Student: The target is the stress-response A/B barrel domain-containing protein from unclassified Janthinobacterium.
Target sequence: MACSTAPLRHIVLCEFIDDISAAKHAELVREFSQLKDRIPGVLKFEWGQNVSAEGLDDGYTDCFTLTFSGAAARDAYLVHPEHLLFVDLLKPWLGRVLVIDYVAQETLA
Starting minibinder sequence: LSANMSDYELMLEFNMFALKRGKEAGFEEFEDFYEASFEFVDEMLEEFGVSDEEEREEIRRRLFNLIEENKREGALKNLFDLVLGKPVV

Modelled complex:
């Protein structure tokens, strides 16, 4: 059952350029995580490096997951000045990016 | 919309307005969107009905400065990418 209060997940898969240093990578992860504190409406931030074993990951190395209360909060995040400044910080280091947004659905028995 | 809003709050309101109007207008080039941004400020002031002329002029001046700063810092280009429907993380 989908409802207007169901959380929206914003999934960002990244492949960074080969030349990114470990220090720069850590800096970008930290800066991304701080958006939760700077932007109202970001309810949760989670990050991990890809540990998939099946070879079905198309080479993406990092996954960021943001949780919003809904599409309105996600839309405000996308245009938020702090987010747009972070995007500029991130862009030079991105090789590829894939973004999926979904509204969480309950699976009823 | 008021002069009591912080610069971040003003720019957020502008970004939401500009995203909507930019999608409606169908810009193809960033420079055209950048030039139109200043017109969006005047349209925004009219739509929100800010009646006091000194307050309108203060908000206008602050937003013009913020647009220039955001262009220089790359944030305005990232807003234009959203207008184009490009992914922005």
């Amino acid at each position: 059952m989908a409802c207007s209060t169901a959380p929206l997940r914003h999934i960002v898969l990244c492949e960074f350029i080969d030349d990114i240093s470990a220090a720069k990578h850590a800096e970008l992860v930290r800066e991304f995580s701080q958006l939760k504190d700077r932007i109202p409406g970001v309810l949760k931030f989670e990050w991990g490096q890809n540990v998939s074993a099946e070879g079905l990951d198309d080479g993406y190395t990092d996954c960021f997951t943001l949780t919003f209360s809904g599409a309105a909060a996600r839309d405000a995040y996308l245009v938020h000045p702090e987010h747009l400044l972070f995007v500029d910080l991130l862009k030079p280091w991105l090789g590829r990016v894939l973004v999926i947004d979904y509204v969480a659905q309950e699976t009823l028995a | 919309l008021s002069a009591n809003m912080s610069d971040y709050e003003l720019m957020l309101e502008f970004n939401m307005f500009a995203l909507k109007r930019g999608k409606e207008a169908g810009f193809e080039e960033f420079e055209d969107f950048y030039e139109a941004s200043f017109e969006f400020v005047d349209e925004m002031l009219e739509e929100f009905g800010v009646s006091d002329e000194e307050e309108r002029e203060e908000i206008r001046r602050r937003l013009f400065n913020l647009i220039e700063e955001n262009k220089r810092e790359g944030a305005l280009k990232n807003l234009f990418d959203l207008v184009l429907g490009k992914p922005v993380v």
The structures, and every rise, fall or null effect described here, are computed estimates, not measurements.

Student: The first design carries L19Y, in helix 1 of the binder. What does it do?

Tutor: The predicted effect is neutral, so the starting sequence remains the working design. Leu19 only grazes the target's Val79, while Tyr19 rests against it more fully. Meanwhile the binder's Tyr8 loses its hydrogen bond to target Glu82, and Leu12 loses its contact with Val79. These small shifts may offset one another.

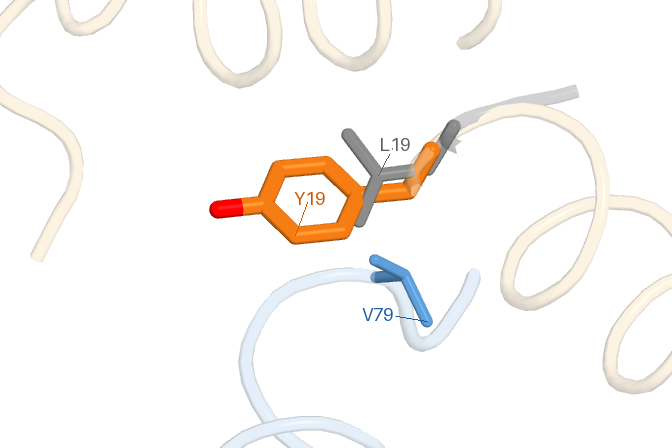
Close-up of L19Y beside the target's Val79, with the old side chain gray, the new one orange and the target's residues blue. These views use one predicted model apiece and draw its polar contacts as dashes; only those that persist from model to model count as bonds in the text.

Student: Next is N15G/L19Q/D81E/V89I, spread over helix 1, helix 4 and the C-terminal loop.

Tutor: Predicted affinity is lower, and none of the four is kept. In the working design, the side chain of Asn15 hydrogen-bonds to the backbone of target Val79. Asp81 forms a salt bridge with target Lys91. Val89 lies against Val12 and Leu90, and its own backbone hydrogen-bonds to His10 and Tyr77. The variant has no reliable predicted placement, so its new contacts can't be read. Glycine has no side chain to replace Asn15's hydrogen bond, which may contribute, but the four edits can't be separated.

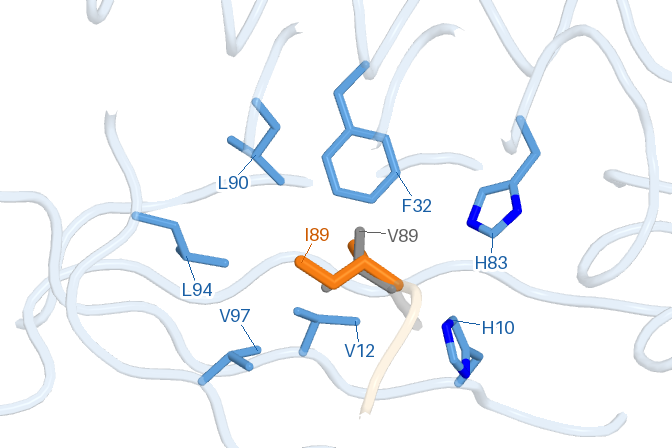
Close-up of V89I, with the target's His10, Val12, Phe32, His83, Leu90, Leu94 and Val97.

Student: What about L12Y/L19Y, two tyrosines on helix 1?

Tutor: No real change is predicted, and the working design stands. Leu12 touches target Val79 and His80; Tyr12 adds Ala76 and Pro81. Tyr19 again lies against Val79. In exchange, Tyr8 loses both its hydrogen bond and its packing with Glu82. More contact here doesn't translate into higher predicted affinity, and the contacts alone don't say why.

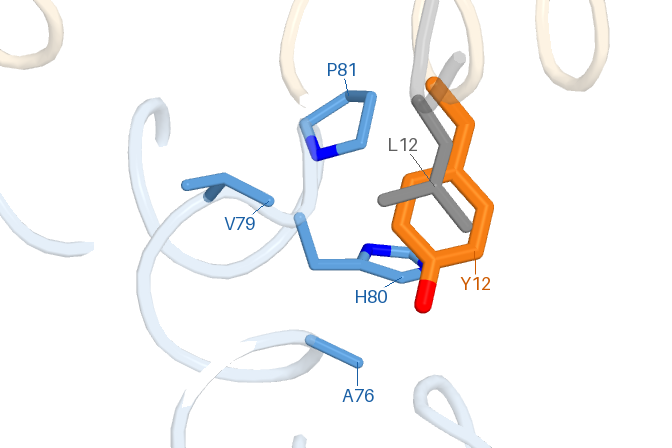
Close-up of L12Y, with the target's Ala76, Val79, His80 and Pro81.

Student: And M11F/L79M/L82K/V89L?

Tutor: The predicted effect is negative, so all four are dropped. Met11 sits on target Pro81, Leu79 on Val79 and Leu84, and Leu82 on Leu78 and Val79, while Val89 holds the loop contacts already described. The model can't settle on a pose for the variant. One plausible factor is Lys82, which brings a charge to a nonpolar patch, though this design doesn't isolate it.

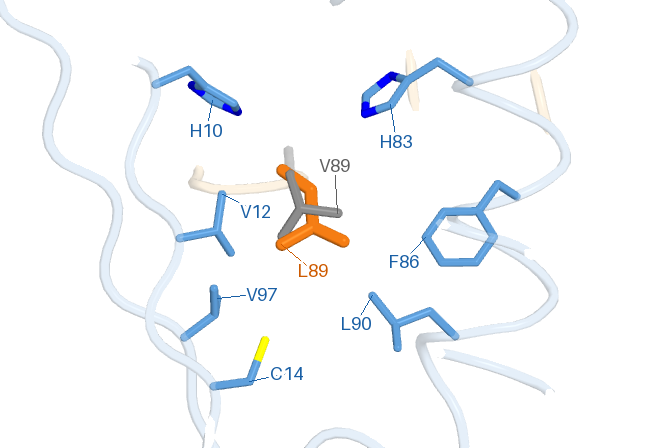
Close-up of V89L, with the target's His10, Val12, Cys14, His83, Phe86, Leu90 and Val97.

Student: D81L/V89A is a smaller set. How does it fare?

Tutor: Predicted affinity is again lower, and neither edit is carried forward. Leucine can't form Asp81's salt bridge with target Lys91, and alanine offers less nonpolar surface than Val89 does to Val12 and Leu90. Either loss could matter. With no trustworthy pose, the pair can't be untangled.

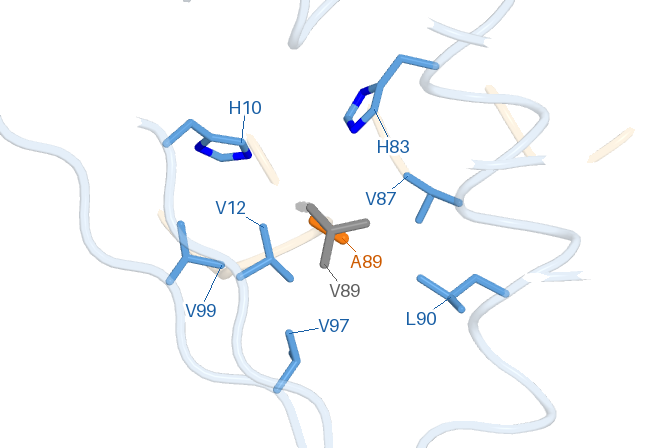
Close-up of V89A, with the target's His10, Val12, His83, Val87, Leu90, Val97 and Val99.

Student: Now L19Y comes back, joined by L82W in helix 4.

Tutor: This pair has a negative predicted effect, and the working design is unchanged. Leu82 touches target Leu78 and Val79, and how Trp82 would sit there is unclear from the model. Since L19Y alone is neutral, suspicion falls on L82W. Tryptophan is nonpolar enough but much larger than leucine, so it may not fit.

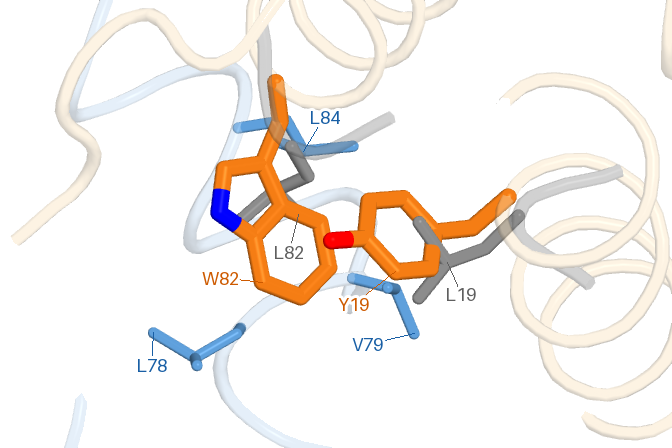
Close-up of L82W and L19Y, with the target's Leu78, Val79 and Leu84.

Student: What happens with L12Q/E73W/D81W/V89K?

Tutor: Predicted affinity drops, and none of these edits survives. Leu12 touches Val79 and His80, Glu73 at the end of helix 3 touches target Leu85, Asp81 bridges to Lys91, and Val89 faces Val12 and Leu90. The variant's interface isn't predicted with confidence. A likely contributor is Lys89, which swaps a nonpolar side chain for a charged one beside nonpolar residues, but four edits share the result.

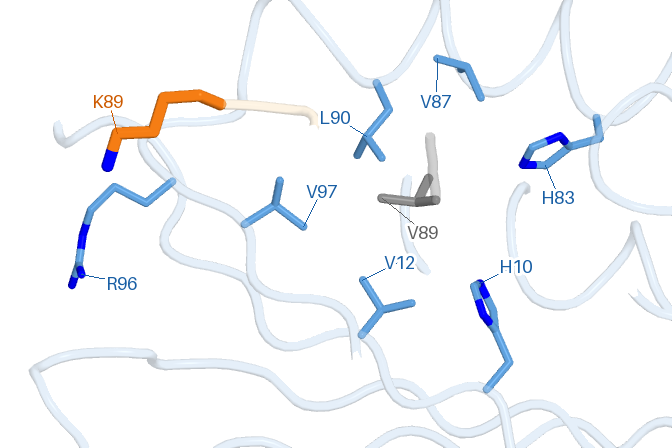
V89K laid onto the earlier design's pose, with the target's His10, Val12, His83, Val87, Leu90, Arg96 and Val97.

Student: N78D is a single edit in helix 4. Does a negative charge work there?

Tutor: Not according to the prediction: affinity is lower, and Asn78 stays. Asn78's side chain hydrogen-bonds to the backbone of target Leu84 and to Lys91, and it also packs against Leu84 and Val87. Aspartate might be expected to like Lys91, but target Asp88 is also nearby, and repulsion from it may count against the edit. The pose is too uncertain to check.

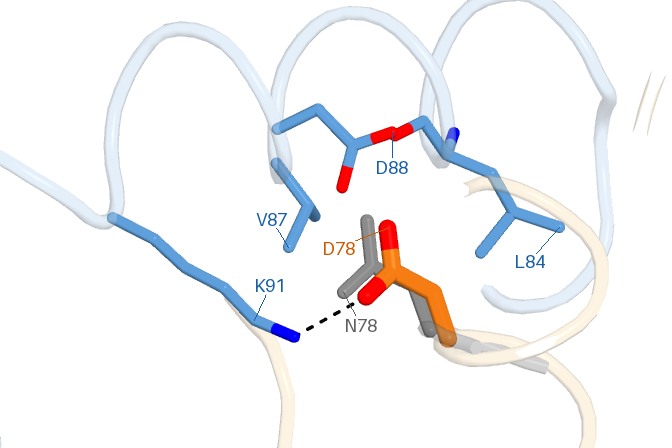
Close-up of N78D, with the target's Leu84, Val87, Asp88 and Lys91.

Student: Then E73A/L79H/D81S/P87V?

Tutor: The predicted effect is negative, and the working design holds. Glu73 touches Leu85, Leu79 packs between Val79 and Leu84, and Asp81 pairs with Lys91; Pro87 has no lasting contact. Histidine is more polar than leucine, so it may suit Leu79's nonpolar surroundings less well. That is only one candidate among four, and the variant's pose is unresolved.

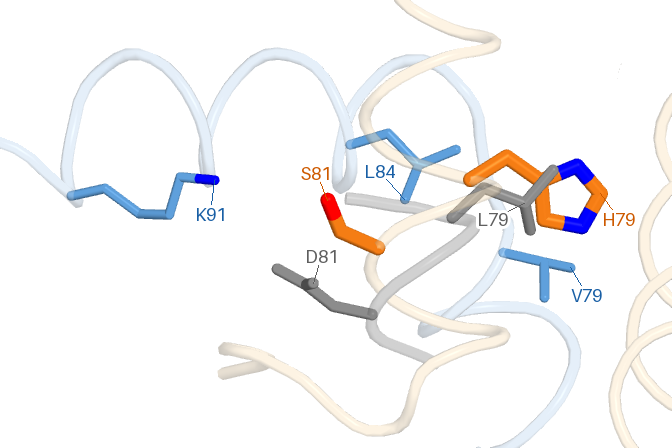
Close-up of L79H and D81S, with the target's Val79, Leu84 and Lys91.

Student: S51E lies in a loop. Does it reach the target?

Tutor: It makes no appreciable difference to predicted affinity, and it isn't adopted. Neither Ser51 nor Glu51 has a steady target contact, which fits the neutral result. Tyr8 shifts from Glu82 toward His80, losing its hydrogen bond. The same bond disappears in the other two neutral designs, L19Y and L12Y/L19Y, so it may matter little.

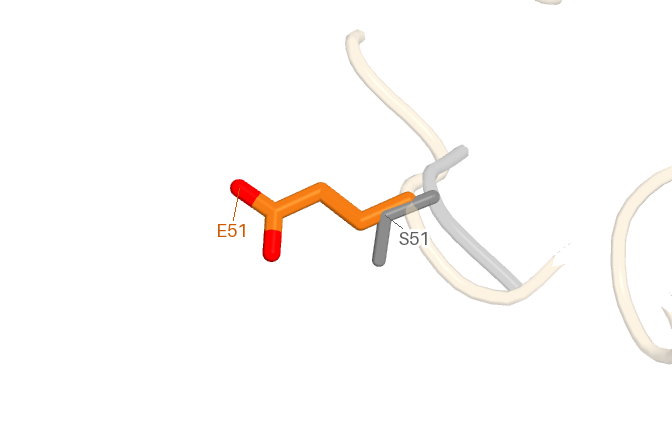
Close-up of S51E, with no target residue close enough to be drawn.

Student: L82K appeared earlier in a group. What does it do alone?

Tutor: Alone, it has a negative predicted effect, so Leu82 stays. Leucine rests on target Leu78 and Val79, both nonpolar. Lysine places a positive charge there, and that mismatch is the probable reason, although the new pose isn't reliable.

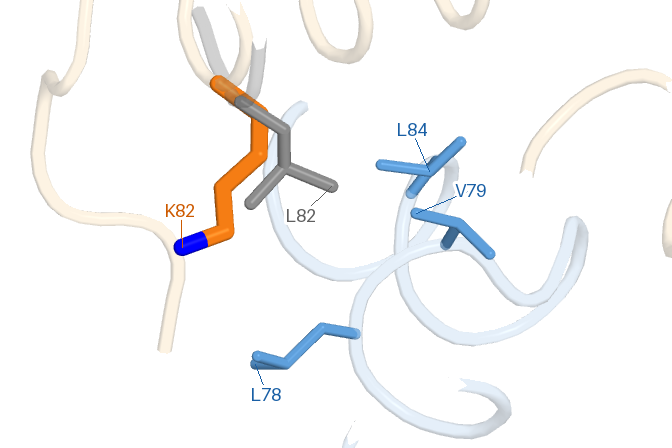
Close-up of L82K, with the target's Leu78, Val79 and Leu84.

Student: Next is E73L/V88M, at the end of helix 3 and in the C-terminal loop.

Tutor: Predicted affinity is much higher, and both edits enter the working design. Leu73 keeps Glu73's contact with target Leu85, while Met88 keeps Val88's contacts with His83 and Val87 and adds Leu78. Removing a negative charge beside nonpolar Leu85 may help, as may methionine's longer reach. The pair is tested together, so neither edit can claim the gain.

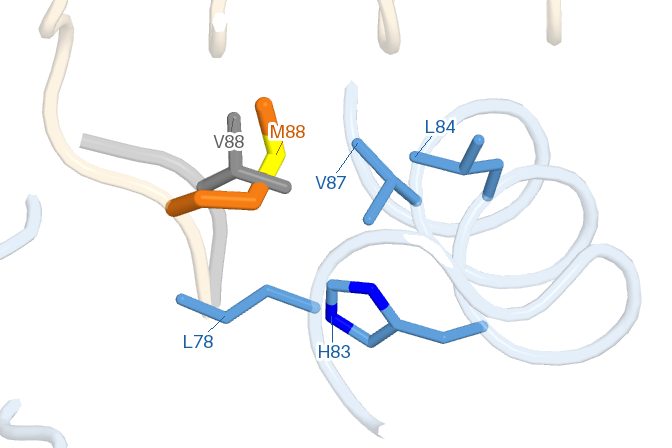
Close-up of V88M, with the target's Leu78, His83, Leu84 and Val87.

Student: From that new working design, what does L73M/G74M/L79R/V89Q do?

Tutor: The predicted effect is strongly negative, and all four are rejected. Leu73 sits on Leu85, Gly74 just brushes Asp88, Leu79 packs on Leu84, and Val89 touches Val12, Phe86 and Leu90. Arg79 and Gln89 put charge or polarity where nonpolar side chains sat, a reasonable suspect. No confident pose emerges to apportion the blame.

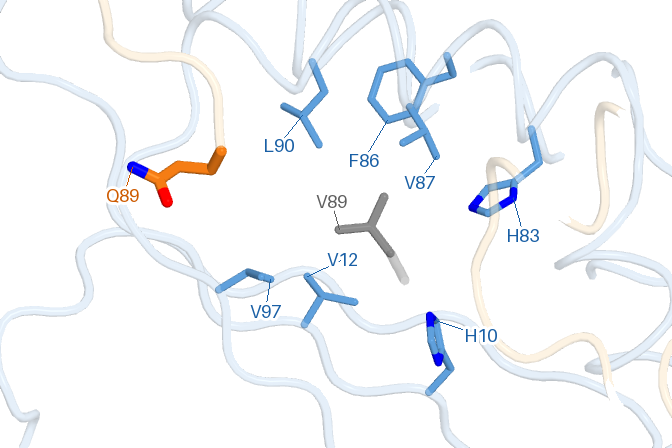
V89Q laid onto the earlier design's pose, with the target's His10, Val12, His83, Phe86, Val87, Leu90 and Val97.

Student: N70Y is in helix 3, where Asn70 has no steady contact. Does tyrosine change that?

Tutor: It does, and predicted affinity is higher, so Tyr70 joins the working design. The new side chain packs on target Pro81 and Leu85. A large aromatic ring probably gives these nonpolar residues a surface that asparagine didn't.

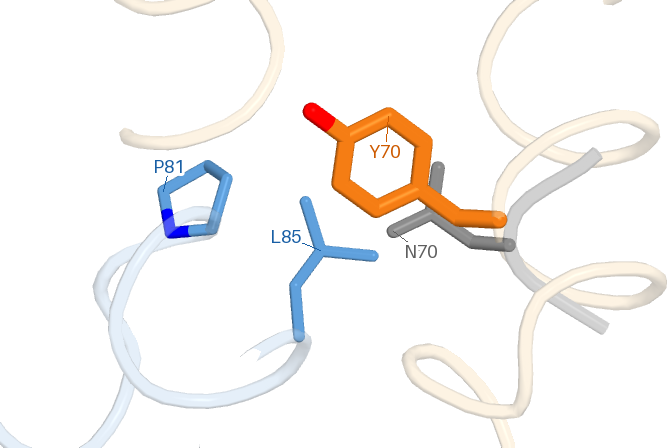
Close-up of N70Y, with the target's Pro81 and Leu85.

Student: If tyrosine works at 70, what about N78Y in helix 4?

Tutor: Here the predicted effect is strongly negative, and Asn78 is retained. Tyr78 touches Val87, Asp88 and Lys91, but the hydrogen bonds to Leu84's backbone and Lys91 are gone, as is packing on Leu84. Nearby, Asp81 loses its salt bridge with Lys91 and Ala75 loses Leu85. The bulky ring may simply displace too many established contacts.

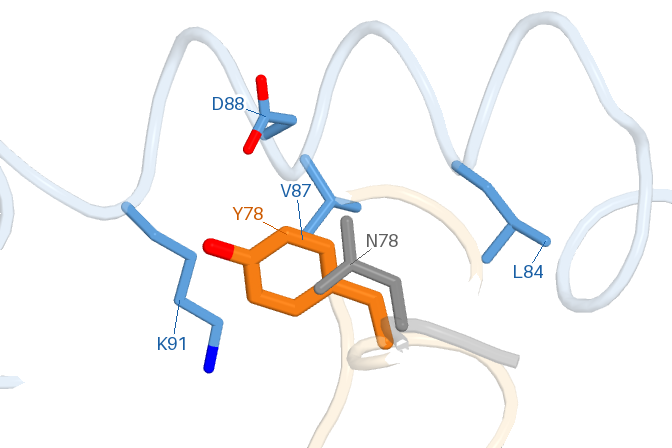
Close-up of N78Y, with the target's Leu84, Val87, Asp88 and Lys91.

Student: A75I swaps one nonpolar side chain for a larger one, also in helix 4. What follows?

Tutor: A large predicted drop in affinity, so Ala75 stays. Ile75 still touches target Leu84 and Leu85, just as alanine does. However, the binder's Tyr70 and Leu73 both lose Leu85. The added bulk may be crowding out those neighbors.

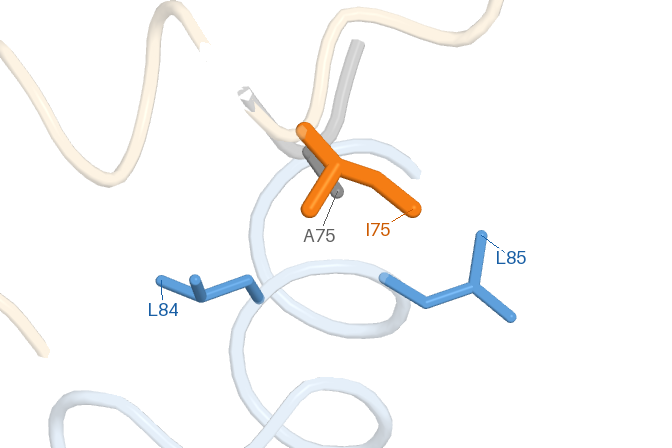
Close-up of A75I, with the target's Leu84 and Leu85.

Student: And Y8M, near the start of helix 1?

Tutor: The predicted effect is positive, and Met8 is carried forward. Tyr8 packs on Pro81 and Glu82 and hydrogen-bonds to Glu82. Met8 gives up that bond but keeps both packing contacts and adds His80. A flexible, nonpolar side chain seems to suit this spot, and the bond looks dispensable.

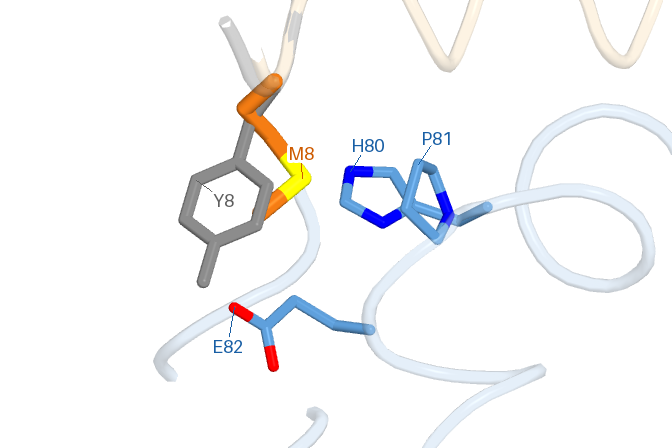
Close-up of Y8M, with the target's His80, Pro81 and Glu82.

Student: Now a group: L12A/L19Y/L73R/N78R.

Tutor: Predicted affinity is higher, and all four enter the working design. Ala12 only lightly meets Val79, His80 and Pro81; Tyr19 stays on Val79, and Arg73 stays on Leu85. Arg78 loses Asn78's hydrogen bonds but packs on Leu84, Val87, Asp88 and Lys91, and forms a salt bridge with Asp88. That opposite-charge pairing may help, even as Asp81's bridge to Lys91 disappears. Met16 also gains Asp75 and Val79. The credit can't be divided among the edits.

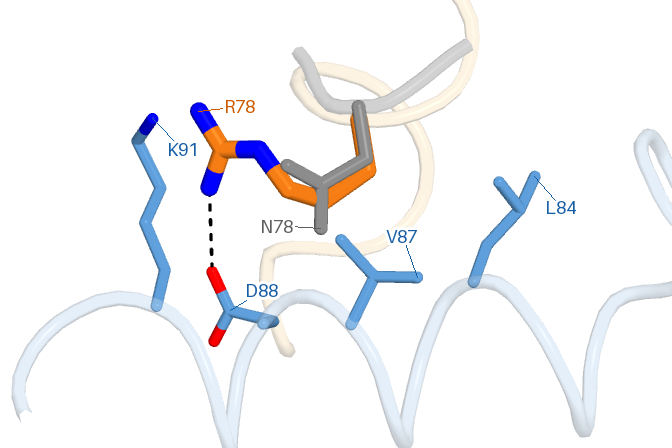
Close-up of N78R, with the target's Leu84, Val87, Asp88 and Lys91.

Student: And M16P/Y70F/A75I/L79Y on top of that?

Tutor: The predicted effect is strongly negative, and none is accepted. Pro16 keeps Val79 but loses Asp75 and Ala76. Phe70 trades Leu85 for Leu84, Ile75 trades Leu85 for Asp88, and Tyr79 loses Leu84. Arg73 and Arg78 also lose leucine contacts. Proline tends to disrupt helices, so M16P may contribute; A75I is already unfavorable alone.

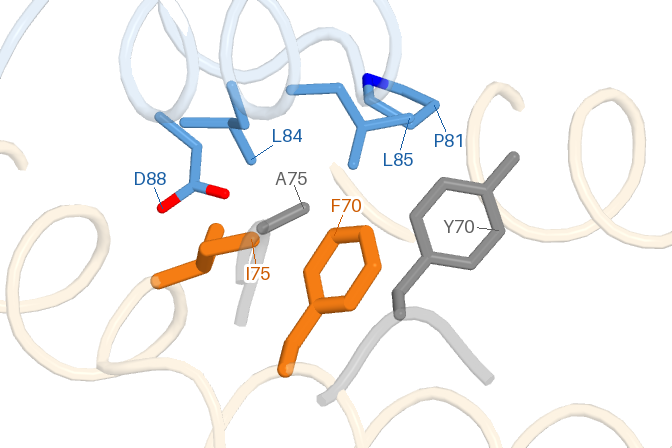
Close-up of A75I and Y70F, with the target's Pro81, Leu84, Leu85 and Asp88.

Student: So which design finishes best?

Tutor: The one carrying Y8M/L12A/L19Y/N70Y/E73R/N78R/V88M, whose predicted affinity is far higher than the start's.
Final binder sequence: LSANMSDMELMAEFNMFAYKRGKEAGFEEFEDFYEASFEFVDEMLEEFGVSDEEEREEIRRRLFNLIEEYKRRGALKRLFDLVLGKPMV

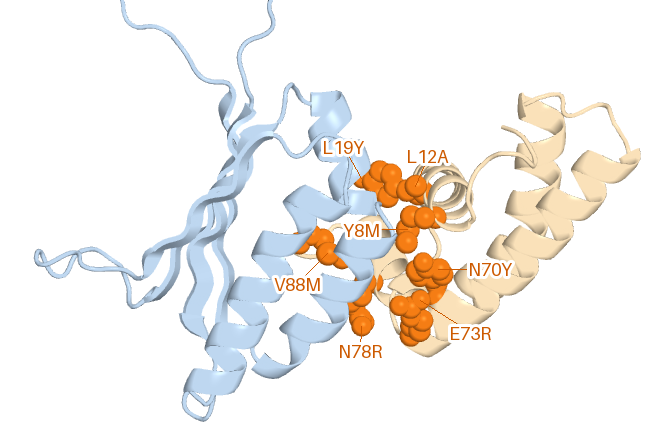
The whole final complex, with the target pale blue, the binder pale orange and the side chains that differ from the start as orange spheres.

Student: What does this target want from a binder?

Tutor: The predictions favor nonpolar side chains against the target's stretch from Leu78 to Leu85. Met8, Met11 and Tyr70 cover Pro81, while Leu79 and Leu82 cover Val79 and its neighbors. Leu82 has the clearest support, since lysine alone does worse. Every replacement of Leu79 falls in a losing group, so keeping it is sensible but unproven.

Size matters too. Ala75 is best left small, while position 70 rewards a large aromatic ring. At 78, asparagine outdoes aspartate and tyrosine; arginine, which can pair with Asp88, appears only in a winning group. At 73, leucine and arginine both appear in winning groups, so the predictions don't demand one chemistry there.

Val89 is worth keeping for its nonpolar contacts and backbone hydrogen bonds: all five replacements sit in losing groups, though none is tested alone. Asn15's hydrogen bond to Val79's backbone also remains in the final design. Asp81 is less certain, because its salt bridge vanishes in a design that improves. What the predictions most clearly advise against is charge at 82, extra bulk at 75, and a negative charge or a bulky ring at 78.